Designing a minibinder against a hemerythrin-like domain

The binder covers a mostly helical surface of the target, a hemerythrin-like domain-containing protein from Rhodospirillales. Aliphatic side chains lie there among polar and charged ones, with loop residues completing the site.

Target sequence: MIPFEKLHRENHEISELAKVLVNLVEDREICDTAICSEIFQRYVDAVTNHFAMNGVHIYPVLLAGSEEEAPSIAKRFLEGEREIKRIFSKYAKKWWRNGLHVGDHGQFLDETREMVDLVWDRVVAESEHLYPAAKKASSN

The starting design is an 80-residue minibinder: MKKSSSKSDQLFRRLRQLARELKPVLRFLRRKKRARSKASGDDDDDEFDALFRPILDIVAEAFGLSPEERREIERFIKKQ

Co-folded model of the target and the binder:
């Protein structure tokens, strides 16, 4: 069974962490605090886990679906997910080196805002299109 | 007595450190709330609570704080 309640809680967590993170990093001095570092790490972990959950629970159901629409949706979303994971991994690796290291605050702020928007747009698209398709396919 | 004194000292150092970290963050969030209220004229207490609550929840979980330790930190920050 697809754990949609758990996926919903995880998406809510991503939203909360993103909102907190974007507001905190606006202040250069706060970027150096242990609290900002912890929130950054939790955001990265939450996003990484989100994509892992899709791989475990969503795509197998769609790819095994008897309707041609289900595998087609899975292929489209998988392609987009691979690109977002690549971009997100580069972002996380750039700013996290055994701790948060903000050498260029303006660049960090811009990239964080862009990343939070990209991830949230993806989560919304998944909730509106990917999850309903997976739910339909699992109901056969 | 010896164990109690040693554990007590370590706990107080942790609480003081966390309060120092939280104080600047809360000051920043209150400045941000004040600036928005001036611009909009509305009270944005809900936005402040929405940002502060997750931060405190994350800190409490990450640092293994008891409910009583959480309340002590909250009291300390509010009195400042």
């Amino acid at each position: 069974m697809i754990p949609f309640e758990k996926l919903h809680r995880e998406n809510h967590e991503i939203s909360e962490l993103a909102k907190v993170l974007v507001n905190l990093v606006e202040d250069r001095e706060i970027c150096d605090t242990a609290i900002c570092s912890e929130i950054f790490q939790r955001y990265v972990d939450a996003v990484t886990n989100h994509f892992a959950m899709n791989g475990v629970h969503i795509y197998p159901v769609l790819l095994a679906g008897s309707e041609e629409e289900a595998p087609s949706i899975a292929k489209r979303f998988l392609e987009g997910e691979r690109e977002i994971k690549r971009i997100f991994s580069k972002y996380a690796k750039k700013w996290w080196r055994n701790g948060l290291h903000v050498g260029d605050h303006g660049q960090f702020l811009d990239e964080t805002r862009e990343m939070v928007d990209l991830v949230w747009d993806r989560v919304v698209a998944e909730s509106e299109h990917l999850y309903p398709a997976a739910k339909k396919a699992s109901s056969n | 007595m010896k164990k109690s004194s040693s554990k007590s000292d370590q706990l107080f150092r942790r609480l003081r450190q966390l309060a120092r970290e939280l104080k600047p963050v809360l000051r920043f969030l209150r400045r941000k709330k004040r600036a928005r209220s001036k611009a909009s004229g509305d009270d944005d207490d809900d936005e402040f609570d929405a940002l502060f609550r997750p931060i405190l929840d994350i800190v409490a979980e990450a640092f293994g704080l008891s409910p009583e330790e959480r309340r002590e930190i909250e009291r300390f920050i509010k009195k400042q």

Every structure here is predicted, and every outcome is computed from the modelled interface rather than measured. Each variant is made from, and compared with, the template, meaning the best design so far. Swaps are always in the binder, and target residues are identified as such.

1. V25P and K32Q in helix 1, with A62M in helix 2, are predicted to be unfavorable to binding. Neither the starting design nor this variant can be placed reliably on the target, so contacts offer no explanation, although proline may disturb the helix. The starting design remains the template.

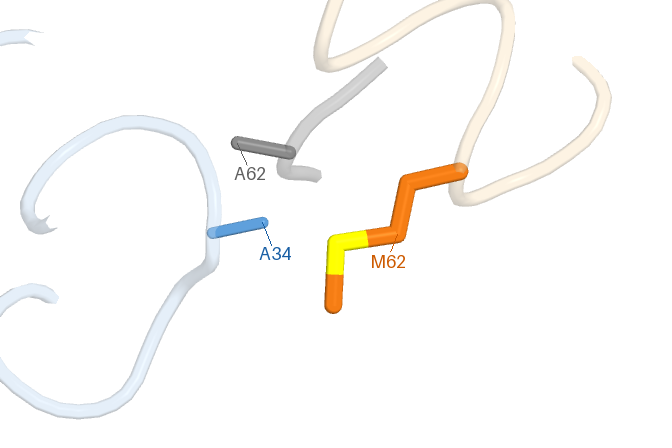
A62M near target A34, with the old binder laid onto the new pose, the old side chain in gray, the new in orange and the target in blue. Here and below, any dashes link polar atoms that lie close in one sampled model; the text goes by what most predictions agree on, which may be fewer bonds.

2. The swaps are P24M and F28K in helix 1, and the predicted hold is tighter. A defined binding mode emerges: K28 lies against target D27, E29 and I30, forming salt bridges with the acids, while M24 only grazes target I30 and T33. Charge pairing and the removal of a helical proline could each help, but their shares cannot be separated. This becomes the template.

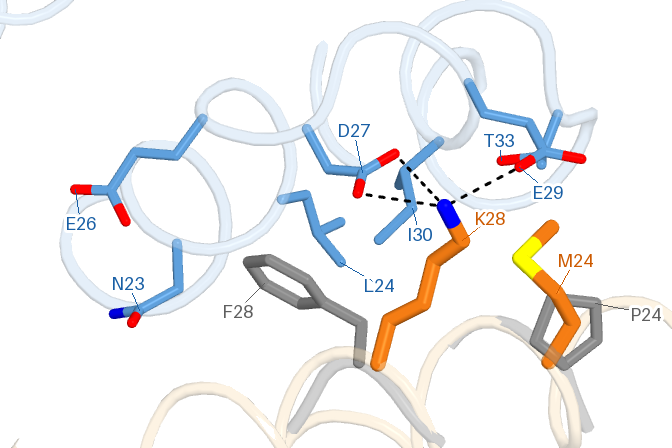
F28K and P24M beside target D27, E29, I30 and T33.

3. With L18M, I58L and E61Q installed, we expect an inferior binder. In the template, L18 rests on target I35, I58 meets target L17 and I39, and E61 forms a salt bridge with target R42. The variant has no dependable placement, perhaps because it reshapes hydrophobic contacts while removing the charge that pairs with the arginine.

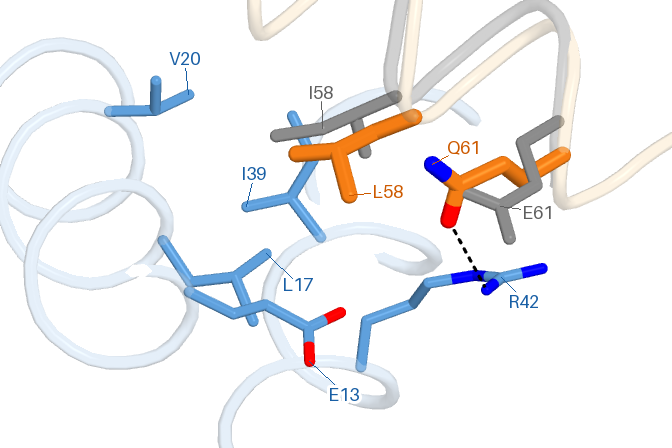
I58L and E61Q with target L17, I39 and R42.

4. M24L, K32E and E61D appear, in the prediction, to work against binding. M24 had brushed target I30 and T33, K32 had bonded to the target's N23 backbone and paired with its E26, and E61 had reached target R42. The pose is now uncertain. Plausibly E32 repels target E26, and the shorter D61 reaches its partner less easily.

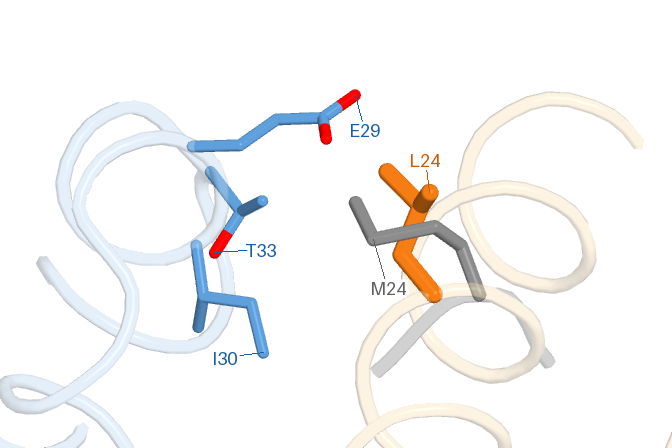
M24L near target E29, I30 and T33.

5. Swapping in K28Q and L29F loosens the computed hold. K28 had paired with target D27 and E29, while L29 leaned on target N23. Neutral glutamine cannot form those salt bridges, and phenylalanine needs more room, so either might explain why the binder no longer settles convincingly.

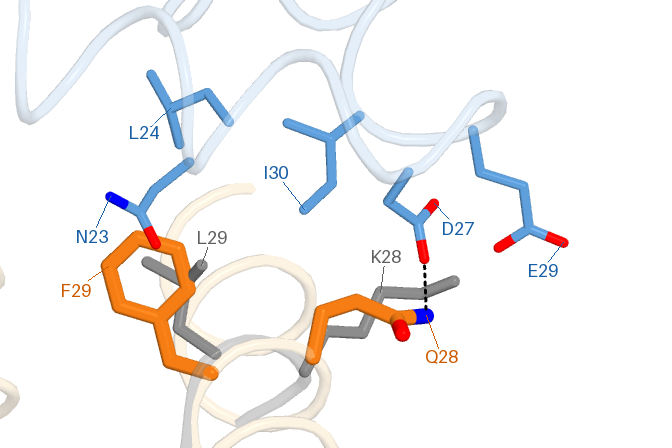
K28Q and L29F beside target N23, D27, E29 and I30.

6. Carrying I55V and E61P, the design is predicted to be a poorer binder. The template sets I55 against target V20 and E61 against target R42, whereas the variant's position is unresolved. Valine trims a hydrophobic side chain, and proline both removes a charge and probably distorts helix 2.

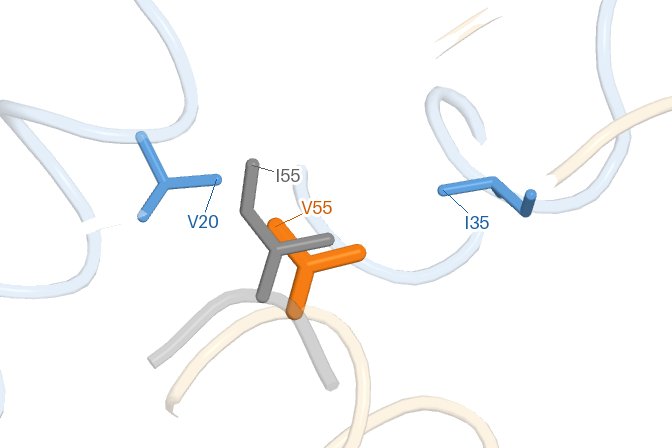
I55V with target V20 and I35.

7. K7T, P54L and A62N together seem inconsequential for predicted binding. Position 7 makes no lasting contact before or after. L54 keeps proline's contact with target E16 and adds target V20, while N62 trades alanine's contact with target E38 for a hydrogen bond to target R42. Gains and losses may cancel, or all may be small. The template stays.

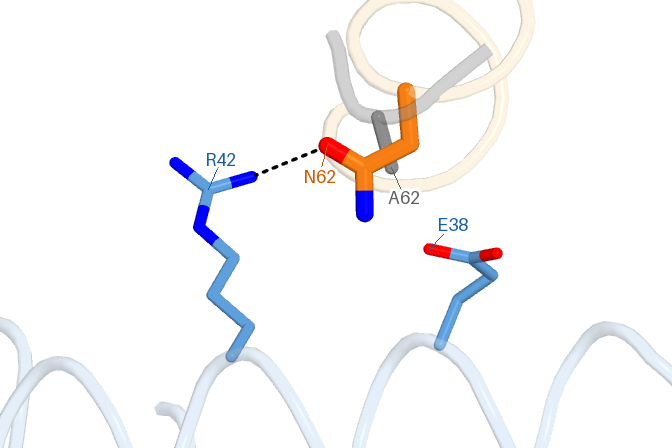
A62N beside target E38 and R42.

8. The change is L29I with L51F, and the modelled grip is looser. Both leucines had touched target N23, with L51 also against target K19. No trustworthy pose remains to explain the loss, though a β-branched side chain or a rigid ring may fit poorly where leucine sat.

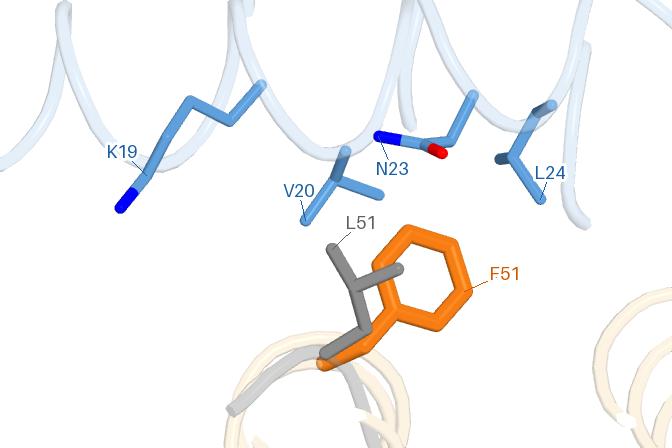
L51F among target K19, V20, N23 and L24.

9. With M24T, V25F and I58F in place, the prediction is a far inferior binder. Previously M24 skimmed target I30 and T33, V25 sat on target I30, and I58 lay against target L17 and I39. The new contacts cannot be read with confidence. Adding both rings at once may crowd the interface, but no single swap can be blamed.

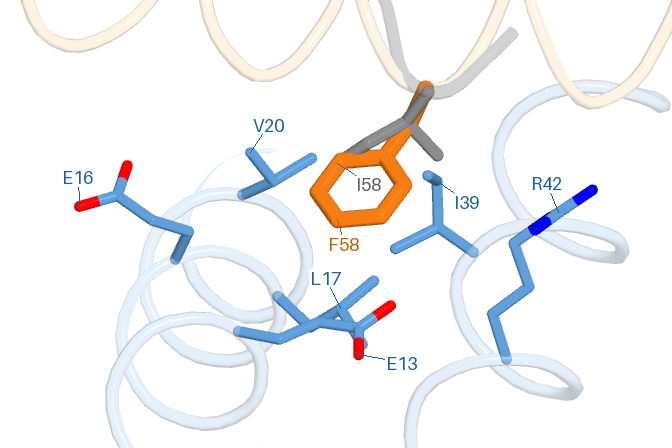
I58F with target E13, E16, L17, V20, I39 and R42.

10. Placed in the template, E21L, L51S and I55V are computed to be strongly unfavorable to binding. E21 had contacted target T33 and hydrogen-bonded to the backbone of target A34, a bond leucine's side chain cannot make. The other swaps shrink the side chains covering target K19, V20 and N23. Together these losses may explain why the placement becomes doubtful.

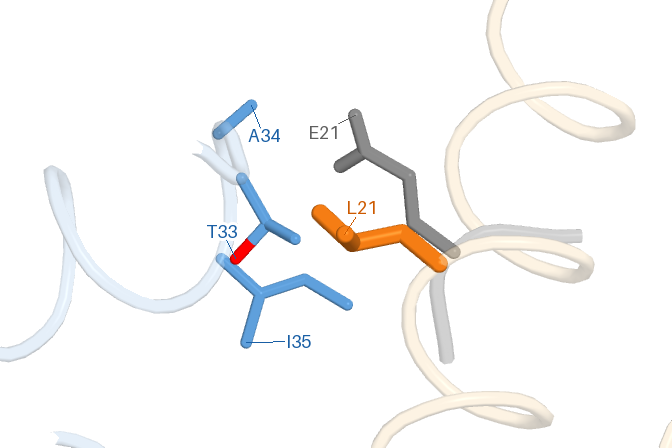
E21L near target T33, A34 and I35, with the variant laid onto the earlier design's pose.

11. The swaps E21Y, E61Y and F63Y leave the predicted hold far looser. They replace the glutamates that engaged the target's A34 backbone and R42, along with a phenylalanine that just reached target A34. The variant finds no clear seat, suggesting that bulky, neutral tyrosines stand in poorly for those carboxylates.

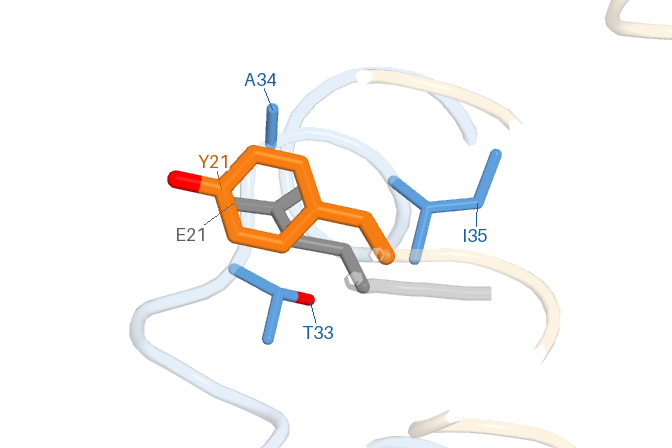
E21Y beside target T33, A34 and I35.

12. With E21P, K28Q and L51F, we expect a much weaker binder. The swaps disturb E21's bond to the target A34 backbone, K28's salt bridges to target D27 and E29, and L51's fit against target K19 and N23. The pose is again unreliable, and proline may add to the damage by bending helix 1.

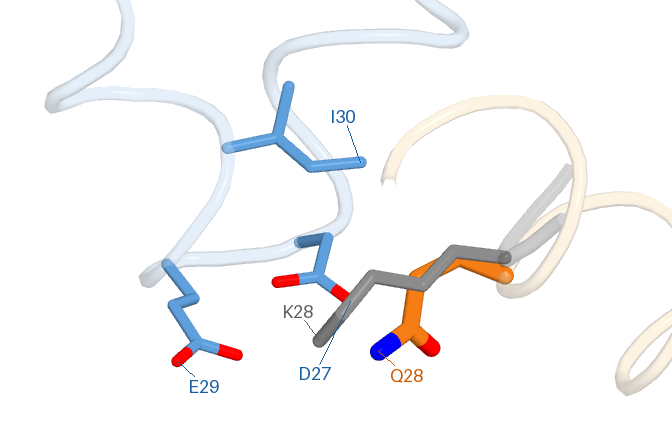
K28Q with target D27, E29 and I30.

13. L18R, I55M and I58F look unfavorable to binding in the model. The original side chains covered target I35, V20 and the L17/I39 pair, respectively, and the variant cannot be positioned with confidence. Putting a charge against target I35 is a plausible cost, though it is not tested alone.

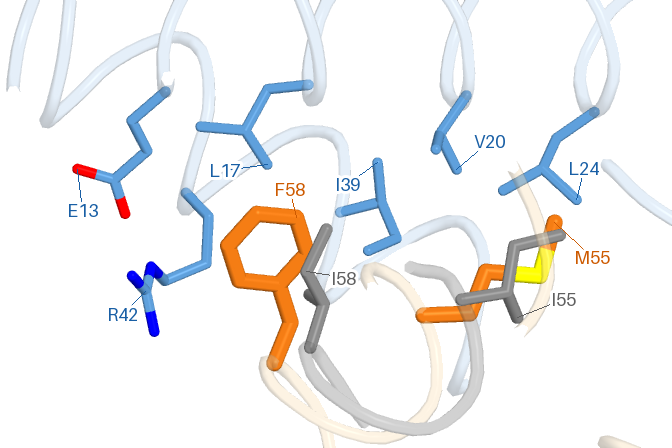
I58F and I55M near target L17, V20, L24 and I39.

14. The change is S5D, F48A and A62S, and the computed hold tightens. Positions 5 and 48 have no persistent target contact in either design. S62 retains alanine's contact with target E38 and adds hydrogen bonds to target E38 and R42. A small hydroxyl seems well suited to this charged spot, although the other swaps could contribute indirectly. All three enter the template.

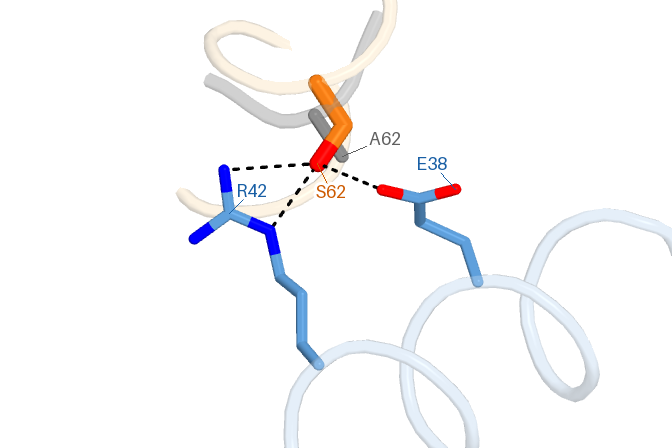
A62S beside target E38 and R42.

15. With P54L alone installed, the design is predicted to be a far superior binder. Proline only grazes target E16 and V20 in this template, whereas leucine sits firmly against them and probably steadies helix 2. Elsewhere, K32 gains contact with target E26 and K33 hydrogen-bonds to target N23, although R36 approaches the like charge of target R113. The same swap brought no net gain in variant 7, so its companions or the background evidently matter. It is carried forward.

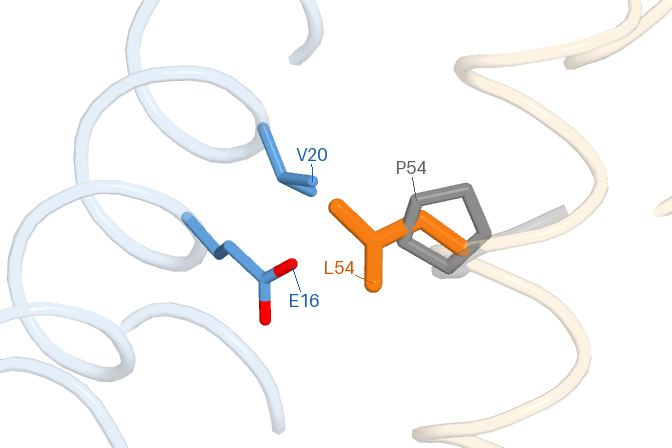
P54L with target E16 and V20.

16. K28R seems to make little difference to modelled binding. Arginine still lies against target D27, E29 and I30, but keeps a salt bridge only with D27. M24 loses contact with target E29, while R36 is no longer close to target R113, changes that may offset each other. The template keeps lysine.

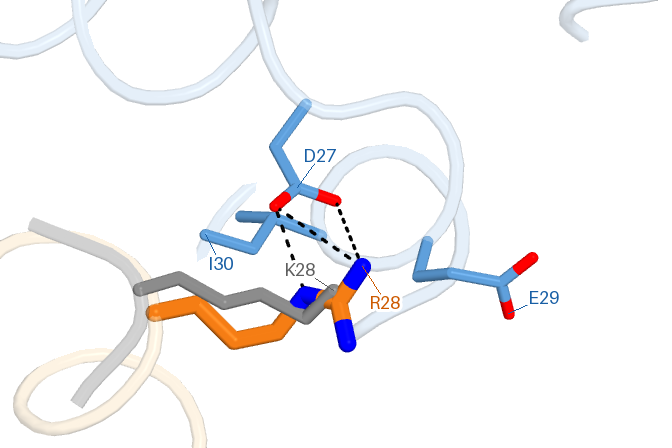
K28R beside target D27, E29 and I30.

17. The swaps are V25I, D46A and I58F, and the predicted hold is tighter. I25 extends valine's contact with target I30 to target L24 and I35, while position 46 stays out of steady contact. F58 keeps target L17, I39 and R42, adds target E13, E16 and V20, and hydrogen-bonds through its backbone to R42. E21 also gains contact with target A34 and a bond to the target I35 backbone. Fuller hydrophobic coverage probably helps, but I58F also appeared in the losing variants 9 and 13, with other partners and an earlier template, so it cannot take sole credit. All three swaps are kept.

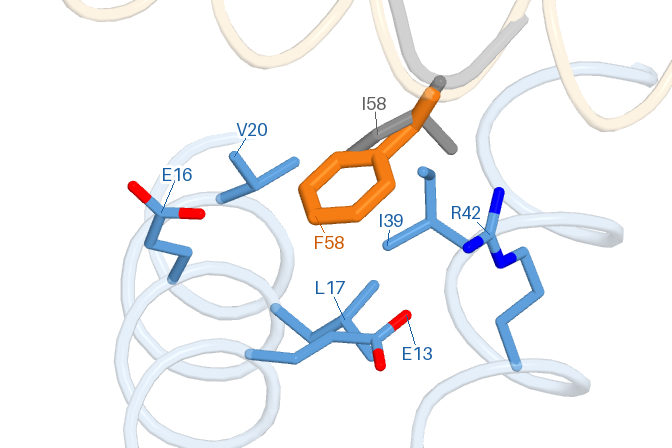
I58F among target E13, E16, L17, V20, I39 and R42.

Variant 17 is the best design overall, with a confidently modelled interface and far better predicted binding than the start. It carries S5D, P24M, V25I, F28K, D46A, F48A, P54L, I58F and A62S.

Final sequence: MKKSDSKSDQLFRRLRQLARELKMILRKLRRKKRARSKASGDDDDAEADALFRLILDFVAESFGLSPEERREIERFIKKQ

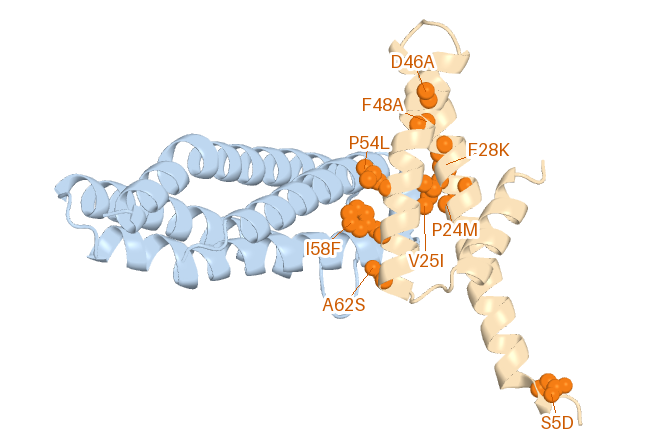
The final complex, with the target pale blue, the binder pale orange and side chains that differ from the start as orange spheres.

Against this target, the predictions favor two helices presenting a hydrophobic face. On helix 1, aliphatic L18, L22 and I25 cover target I35, with I25 also reaching target L24 and I30. On helix 2, L51, L54, I55 and aromatic F58 gather around target V20, with F58 extending to target L17 and I39. Leucine at 54 has the clearest individual support.

Around that core, they favor matched polar groups: glutamate at 21 for the target's A34 and I35 backbone, a positive side chain at 28 for target D27 and E29, lysine at 32 for target E26, glutamate at 61 for target R42, and serine at 62 for target E38 and R42. They disfavor proline in the contacting helices, neutralizing or reversing paired charges, and putting polar or smaller side chains at the hydrophobic contacts. Added bulk is no general remedy, since variants with rings at 21, 25, 29, 51 or 61 all fare worse. Most of these cautions rest on combined swaps, so they are firmer as a pattern than at any single position.